# An antibody Fv against a GAF domain

## The starting interface

The target is a GAF domain-containing protein from *Planctobacterium marinum*.

Target sequence: MDPLFKLNTCLTNPDLSGQQKLEMVCATVHKLIPGADRVSLWLFNESKSQVSSLICFDATSKSWCDQITLRREDFGIYFDAILNREFVDAPDAATHPDTKCFNESYFTPLNIQSLLDYILHRNFEPQGILCCESVGRQVHWSEEDKQTLKKIARSCSFFFNLSTN

Starting antibody Fv: VH: QVQLKQSGPGLVQPSQSLSITCTVSGFSLTSYGVHWVRQSPGKGLEWLGVIWYDGSTIYNTPFTSRLSINKDNSKSQVFFKMNSLQSNDTAIYYCARSFGNDLSYLDYWGQGTLVTVSA VL: DILLTQSPVILSVSPGERVSFSCRASQSVTVLLHWYQQRTNGSPRLLIKYDFLEDDGIPSRFSGSGSGTDFTLSINSVESEDIADYYCQQGRSSPLTFGAGTKLELK

Predicted structure:
């Protein structure tokens, strides 16, 4: 069975709750992408001045993380990168020019080494971010990994409204 | 490390109450629900109820008149109380964790508390 | 209540064999069907969540499939440590319900 096909079927099912869909997205990314030790979905506010986590799974502790809010005034280089390019591929997140701003407050405390993020859209507007991070080791994301995460981000963008559930 | 550790009496007289405390570590009761499940040779695994992260509860219908689940978030403790025990309540009682406020899978379980109701 | 019927009651196999466990629901549970392993004197251990997603740290020889009412847990090459009881559980409707289990034993 193709997990991506099954995920897409689940994302369109009105009998599943928004929380169940978000959990299944995180678990599917973790299953399909080697090194996806943390998987999270984030929602921008209307002005795109901040982004807040909707859900975050950390496989290294088998736990769902507390909500975090990141402000554009603190991380403007990253916000510009993800909003303009619609993805960020940072195998060395601590030195990558678009992500190194996270070192002190985010990467170092959580031991995050690599990052692969894709934008999520709603009505052709940026809505949020699908984020995949490695913990304790560097990961060079393959072209297959990037295409898999992009497909999942596209499915999230197409099938459900992250702003309500 | 996520752990659920159970305490409480192992032998209970008929018509008495059962109390079990589930002490959790490695996670917050403000983000997770805690379920109670018992296991007996006659009925297998039987769900008893849940206390959600916000303190609301759902009890399995046969137990609504005699089951009470409460918690103290600051002490990381969930309290299970069941009244009017009879011999067919003899079972291993488990606490188990779920994420959020949805009915779900139970990813971590306590070690179980064997409860014997004397004849 | 949603009834879960597991079959067979007992599976006897040799190490290295493929084995499959069946769970049928009395009504659709969509993919809200989960699998547990319970070793002698142990607590249940989550193996598979949402029908097809292995819990973290579960060996890759375990897999789940199905949807709606018919579900299968498979072990593609049984190891001696897999000797246990296996239970399915639905999370679609209150009350949560479990199957009666399938015992896996060695020949």
């Amino acid at each position: 069975m193709d997990p991506l096909f099954k995920l897409n079927t689940c994302l369109t099912n009105p009998d599943l709750s928004g929380q169940q869909k978000l959990e299944m997205v995180c678990a599917t990314v973790h299953k399909l992408i080697p090194g996806a030790d943390r998987v999270s979905l984030w929602l921008f506010n209307e002005s795109k001045s901040q982004v807040s986590s909707l859900i975050c799974f950390d496989a290294t502790s088998k736990s769902w993380c507390d909500q975090i809010t990141l402000r554009r005034e603190d991380f403007g280089i990253y916000f510009d990168a993800i909003l303009n390019r619609e993805f960020v591929d940072a195998p060395d997140a601590a030195t990558h020019p678009d992500t190194k701003c996270f070192n002190e407050s985010y990467f170092t405390p959580l031991n995050i080494q690599s990052l692969l993020d894709y934008i999520l859209h709603r009505n052709f507007e940026p809505q949020g971010i699908l984020c995949c991070e490695s913990v304790g080791r560097q990961v060079h994301w393959s072209e297959e990994d990037k295409q898999t995460l992009k497909k999942i981000a596209r499915s999230c963008s197409f099938f459900f409204n992250l702003s309500t559930n | 490390q996520v752990q659920l550790k159970q305490s409480g009496p192992g032998l209970v007289q008929p018509s008495q109450s059962l109390s079990i405390t589930c002490t959790v570590s490695g996670f917050s009761l403000t983000s997770y629900g805690v379920h109670w499940v018992r296991q007996s040779p006659g009925k297998g695994l039987e769900w008893l109820g849940v206390i959600w992260y916000d303190g609301s509860t759902i009890y399995n219908t046969p137990f609504t008149s005699r089951l009470s689940i409460n918690k103290d978030n600051s002490k990381s403790q969930v309290f299970f109380k069941m009244n009017s025990l009879q011999s067919n309540d003899t079972a291993i009682y488990y606490c188990a964790r779920s994420f959020g406020n949805d009915l779900s899978y139970l990813d971590y379980w306590g070690q179980g508390t064997l409860v014997t109701v004397s004849a | 209540d949603i009834l879960l019927t597991q079959s067979p009651v007992i599976l006897s196999v040799s190490p290295g064999e493929r084995v499959s466990f069946s769970c049928r629901a009395s009504q659709s549970v969509t993919v809200l069907l989960h699998w547990y392993q319970q070793r002698t004197n142990g607590s249940p251990r989550l193996l598979i969540k949402y029908d097809f997603l292995e819990d973290d740290g579960i060996p890759s020889r375990f897999s789940g499939s199905g949807s709606g009412t018919d579900f299968t847990l498979s072990i593609n090459s049984v190891e001696s440590e897999d000797i246990a009881d296996y239970y399915c559980q639905q999370g679609r409707s209150s009350p949560l319900t479990f199957g009666a289990g399938t015992k896996l034993e060695l020949k």

All structures and binding effects here come from computation, not experiment. Binder residues carry H: or L: for the heavy or light chain, and unprefixed residues are the target's. Numbering runs sequentially along each chain rather than following an antibody scheme.

The light chain lies across the target's helices. L:Phe52 rests against Pro3 and Lys6, while L:Val31, L:Tyr50 and L:Leu53 gather around Met24. The chain's acidic residues pair with Lys6, Lys31 and Lys62. The heavy chain reaches Ser17, Gln19 and Glu23, along with a strand bearing Lys62 and Trp64.

Each trial modifies the running best, initially this design, and is compared with it.

## CDR-H3 and the surface around Gln20

Trial 1. With tyrosine in place of H:Phe99 and aspartate in place of H:Tyr108, would the Fv bind better or worse?

Result: Better, by prediction, and both substitutions carry forward. H:Tyr108 packs against Lys62, whereas aspartate forms a salt bridge with it. H:Tyr99 keeps phenylalanine's contact with Trp64 but, in this model, loses the Glu23 contact and the backbone hydrogen bond to Gln19. Charge pairing is a plausible benefit, though neither substitution is tested alone.

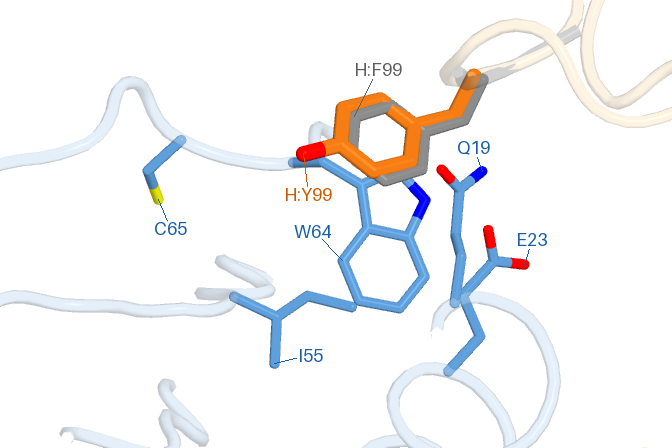
Tyrosine in place of H:Phe99 near Gln19, Glu23 and Trp64, with the old side chain gray, the new one orange and target residues blue. Here and below, any dashes link polar atoms that lie close in one sampled model; the text follows the consensus of the predictions, so the two can differ.

Trial 2. Could valine in place of L:Tyr50 give a tighter hold?

Result: No, the predicted hold is much looser. Tyrosine lies against Gln20, Glu23 and Met24 and hydrogen-bonds to Glu23. The variant has no reliable binding position, probably because valine lacks both the reach and the hydroxyl.

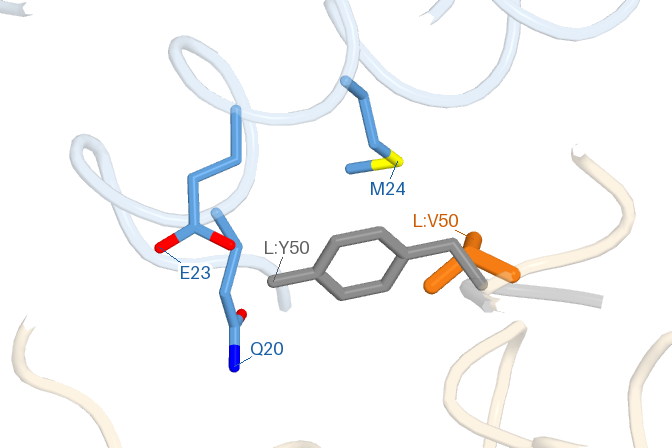
Valine in place of L:Tyr50, in an overlay with Gln20, Glu23 and Met24.

Trial 3. Does the Fv gain or lose affinity with asparagine in place of H:Asp102 and lysine in place of L:Thr30?

Result: It loses much of its predicted affinity. H:Asp102 hydrogen-bonds to Ser17, while L:Thr30 only grazes Asn13, Asp15 and Leu16. The variant cannot be placed with confidence. Neutralizing the aspartate may weaken its bond, or lysine may fit poorly; the effects cannot be separated.

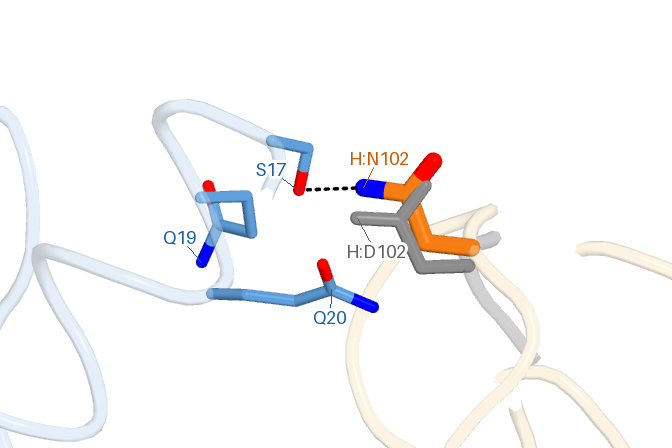
Asparagine in place of H:Asp102, near Ser17, Gln19 and Gln20.

## Around Trp64 and the N-terminal helix

Trial 4. For tighter binding, is a variant with glutamate in place of H:Tyr32 and leucine in place of L:Phe52 worth synthesizing?

Result: No, it is expected to bind far worse. H:Tyr32 packs against Trp64 and hydrogen-bonds to its backbone, while L:Phe52 covers Pro3 and Lys6. With both rings gone, no dependable complex emerges, and either loss could be responsible.

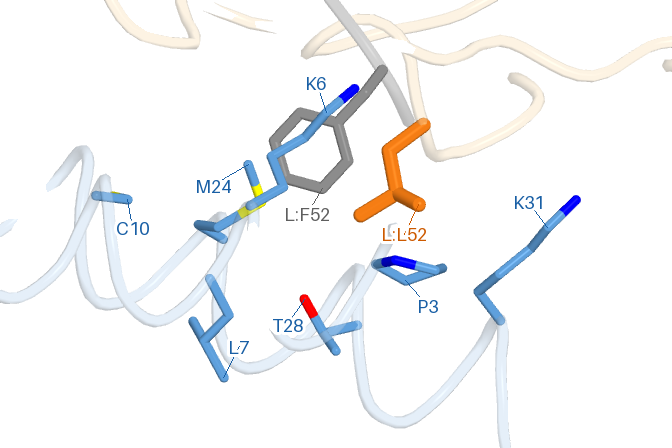
Leucine in place of L:Phe52, near Pro3, Lys6 and Leu7.

Trial 5. Would a variant with lysine in place of H:Arg97 and glycine in place of L:Phe52 bind the target better or worse than the running best?

Result: Far worse in the model. Arginine donates a hydrogen bond to the Lys62 backbone, which the shorter lysine may not reproduce. Glycine leaves no side chain to meet Pro3 and Lys6. The variant's placement is uncertain, as is each substitution's share of the loss.

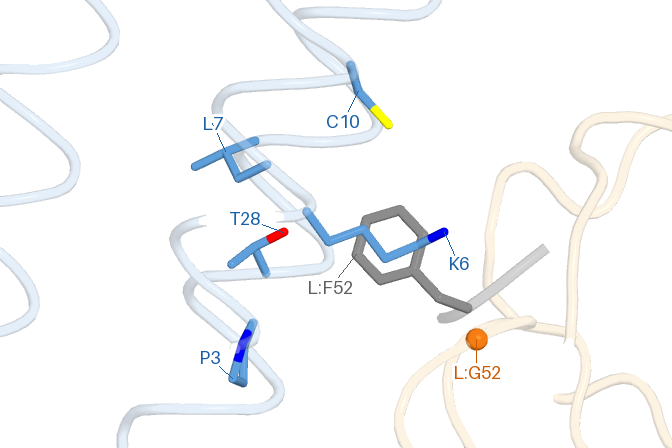
Glycine in place of L:Phe52, near Pro3, Lys6 and Cys10.

Trial 6. Could phenylalanine in place of H:Tyr105 tighten the hold?

Result: No, the computed hold is far looser. Tyrosine hydrogen-bonds to Glu23, and the variant finds no convincing fit. Only the hydroxyl is removed, suggesting that this polar group matters here.

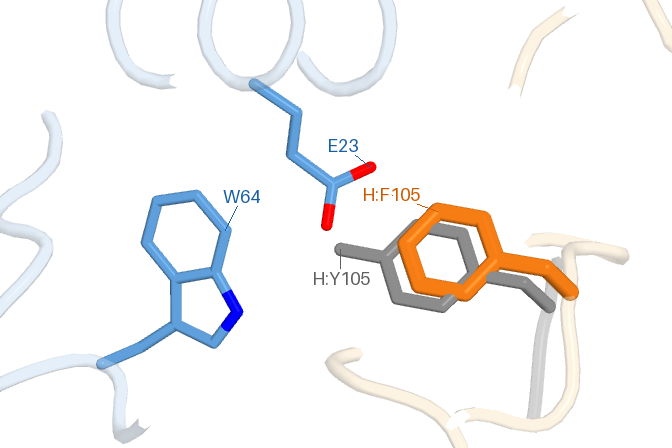
Phenylalanine in place of H:Tyr105, near Glu23 and Trp64.

## CDR-H3 between Gln19 and Ser63

Trial 7. Does serine in place of H:Leu103 raise or lower affinity?

Result: Predicted affinity rises, and this variant becomes the running best. Leucine only brushes Gln20, but serine hydrogen-bonds to Gln19 and Glu23. H:Asp102 also settles against Ser17 and Gln19, and H:Arg97 bonds to Ser63. A small hydroxyl-bearing side chain seems to suit this polar patch better than a hydrophobic one.

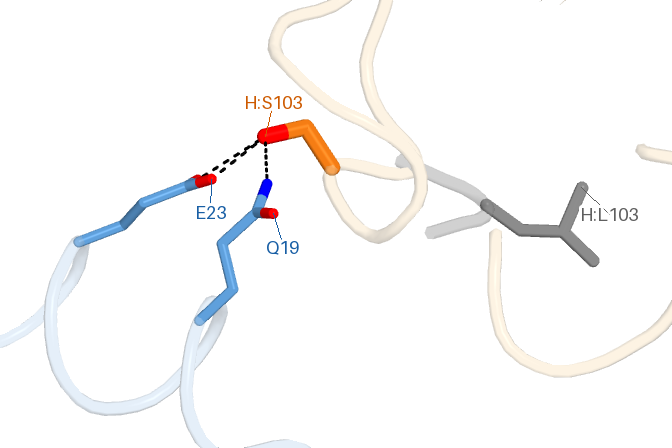
Serine in place of H:Leu103, in an overlay with Gln19 and Glu23.

Trial 8. Is a variant with glycine in place of H:Ser103 and glutamate in place of L:Asp55 worth making for tighter binding?

Result: No, binding is predicted to be worse. Glycine gives up serine's hydrogen bonds and scarcely reaches Gln19. Glutamate keeps aspartate's charge, yet loses the Lys62 salt bridge and makes no lasting contact. Either change could explain the decline.

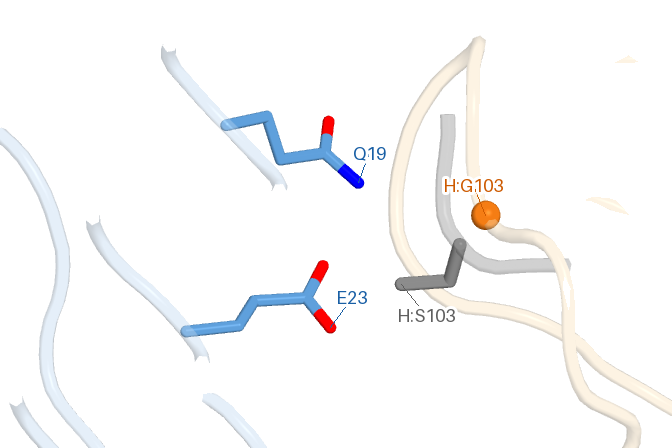
Glycine in place of H:Ser103, near Gln19 and Glu23.

Trial 9. With isoleucine in place of H:Arg97, would the Fv bind better or worse than the running best?

Result: Far worse, as modelled. Arginine now hydrogen-bonds to Ser63 as well as the Lys62 backbone. Isoleucine's side chain can do neither, which may explain why no trustworthy complex appears.

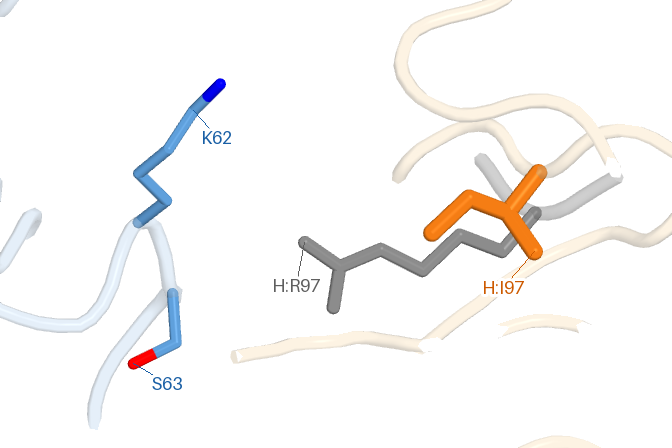
Isoleucine in place of H:Arg97, near Lys62 and Ser63.

## The Lys6 helix and the Trp64 strand

Trial 10. Could leucine in place of L:Phe52, on its own, give a tighter hold?

Result: No, a much looser hold is predicted. Phenylalanine rests on Lys6, and with leucine the Fv has no well-defined placement. A flat ring apparently serves better along lysine's hydrocarbon stem than a branched chain does. This substitution could thus account for trial 4, without clearing its partner.

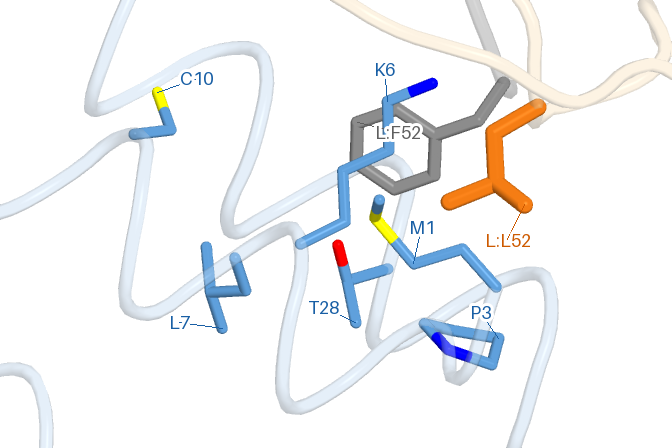
Leucine in place of L:Phe52, near Pro3, Lys6 and Thr28.

Trial 11. Does the Fv gain or lose affinity with tryptophan in place of H:Asp107?

Result: It gains predicted affinity, and the substitution is kept. Aspartate hardly meets Lys62, whereas tryptophan spreads across Phe57, Lys62, Ser63 and Trp64. Covering this partly aromatic surface seems to outweigh losing the hydrogen bonds from H:Arg97 to Ser63 and from H:Ser103 to Gln19.

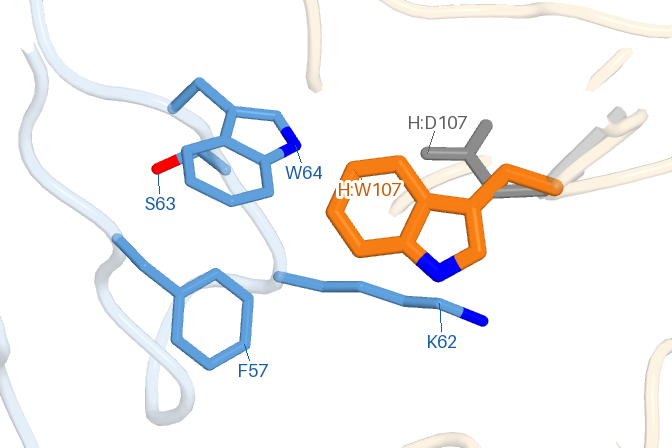
Tryptophan in place of H:Asp107, near Phe57, Lys62, Ser63 and Trp64.

Trial 12. Is a variant with tryptophan in place of H:Tyr105 worth synthesizing for tighter binding?

Result: No, it is expected to bind far worse. Tyrosine now only skims Glu23 and Trp64, while tryptophan hydrogen-bonds to the former and packs on the latter. L:Val31 loses contact with Met24, but the contacts do not explain so large a drop.

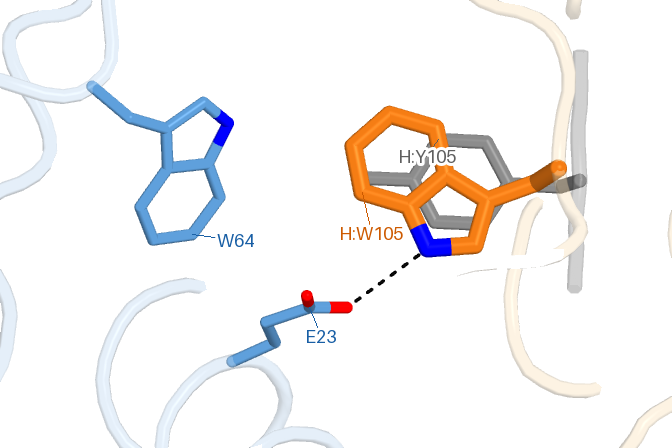
Tryptophan in place of H:Tyr105, near Glu23 and Trp64.

## The Glu23 helix and neighbouring Trp64

Trial 13. With leucine in place of L:Tyr50, would the Fv bind the target better or worse?

Result: Far worse, by prediction. Leucine is longer than valine but still cannot hydrogen-bond to Glu23, and the binding position is again unresolved. Hydrophobic bulk alone seems insufficient against Gln20, Glu23 and Met24.

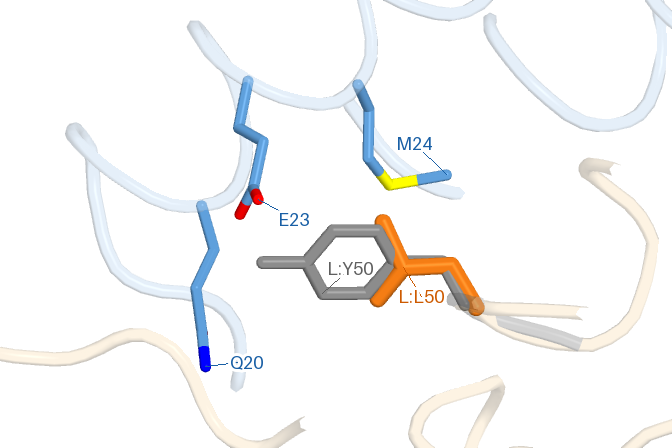
Leucine in place of L:Tyr50, near Gln20, Glu23 and Met24.

Trial 14. Could leucine in place of H:Tyr99 tighten the hold?

Result: No, the modelled hold is looser. In the running best, tyrosine packs on Gln19 and Trp64, and its backbone hydrogen-bonds to Gln19. Leucine keeps Trp64 but trades Gln19 for Glu23. H:Tyr32 also stops packing on Trp64, and H:Asp102 on Gln19, so the ring may help position its neighbours.

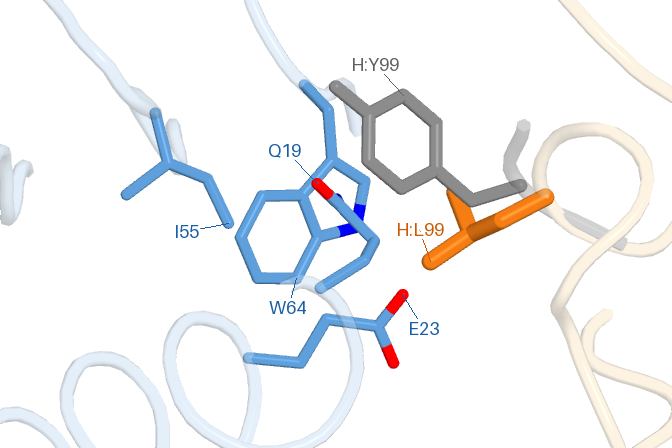
Leucine in place of H:Tyr99, near Gln19, Glu23 and Trp64.

Trial 15. Does glutamate in place of L:Tyr50 raise or lower affinity?

Result: Predicted affinity falls steeply, and no credible complex emerges. Glutamate would bring a negative charge beside Glu23, where tyrosine donates a hydrogen bond. Together with valine and leucine, this suggests that the site favors a ring bearing a donor.

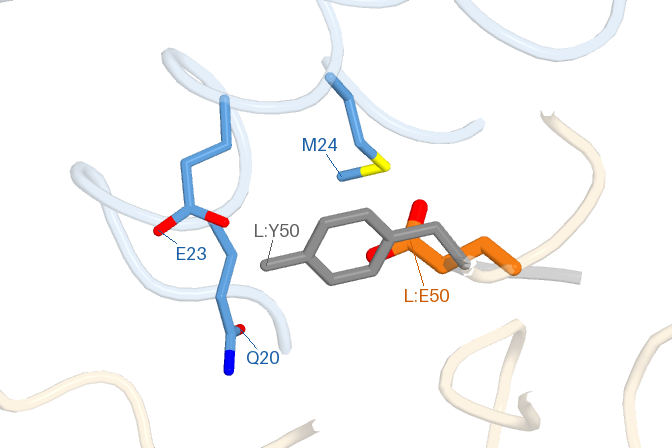
Glutamate in place of L:Tyr50, in an overlay with Gln20, Glu23 and Met24.

Trial 16. For tighter binding, is a variant with aspartate in place of H:Tyr32 worth making?

Result: No, far weaker binding is predicted. Tyrosine packs on Trp64 and bonds to its backbone, while aspartate keeps no consistent contact. It is probably too short, and it has no hydroxyl to donate a hydrogen bond. A regained salt bridge between L:Asp55 and Lys62 does not compensate.

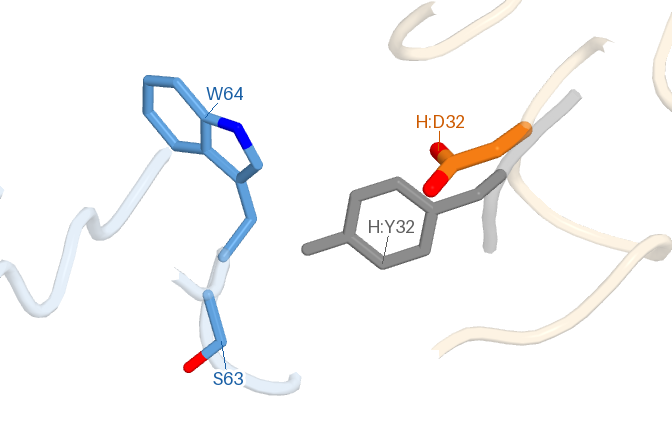
Aspartate in place of H:Tyr32, near Ser63 and Trp64.

## What the target asks of a binder

The best design is that of trial 11, carrying H:Tyr99, H:Ser103, H:Trp107 and H:Asp108. Its interface is modelled with confidence, and it is predicted to bind far better than the start.

Final sequence: VH: QVQLKQSGPGLVQPSQSLSITCTVSGFSLTSYGVHWVRQSPGKGLEWLGVIWYDGSTIYNTPFTSRLSINKDNSKSQVFFKMNSLQSNDTAIYYCARSYGNDSSYLWDWGQGTLVTVSA VL: DILLTQSPVILSVSPGERVSFSCRASQSVTVLLHWYQQRTNGSPRLLIKYDFLEDDGIPSRFSGSGSGTDFTLSINSVESEDIADYYCQQGRSSPLTFGAGTKLELK

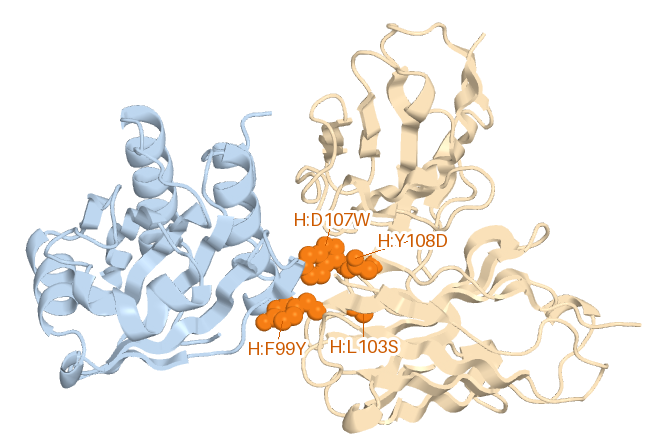
The final complex, with the target pale blue, the binder pale orange and side chains that differ from the start as orange spheres.

Around Trp64, the predictions favor aromatic side chains at H:32, H:99 and H:107. The neighbouring Lys62 suits arginine at H:97 for its backbone and, less certainly, aspartate at H:108 for its charge. Near Glu23, the predictions favor hydroxyls: tyrosine at L:50 and H:105, and serine at H:103. Against Lys6, they favor phenylalanine at L:52.

The hydrophobic contacts of L:Val31, L:Leu32 and L:Leu53 persist, as do the salt bridges from L:Asp51 to Lys6, L:Glu54 to Lys31 and L:Arg92 to Asp15, though no trial tests them.

The predictions argue against replacing these rings with aliphatic or acidic side chains, removing hydrogen-bond donors near Glu23, or enlarging H:Tyr105 to tryptophan, even though that adds contacts.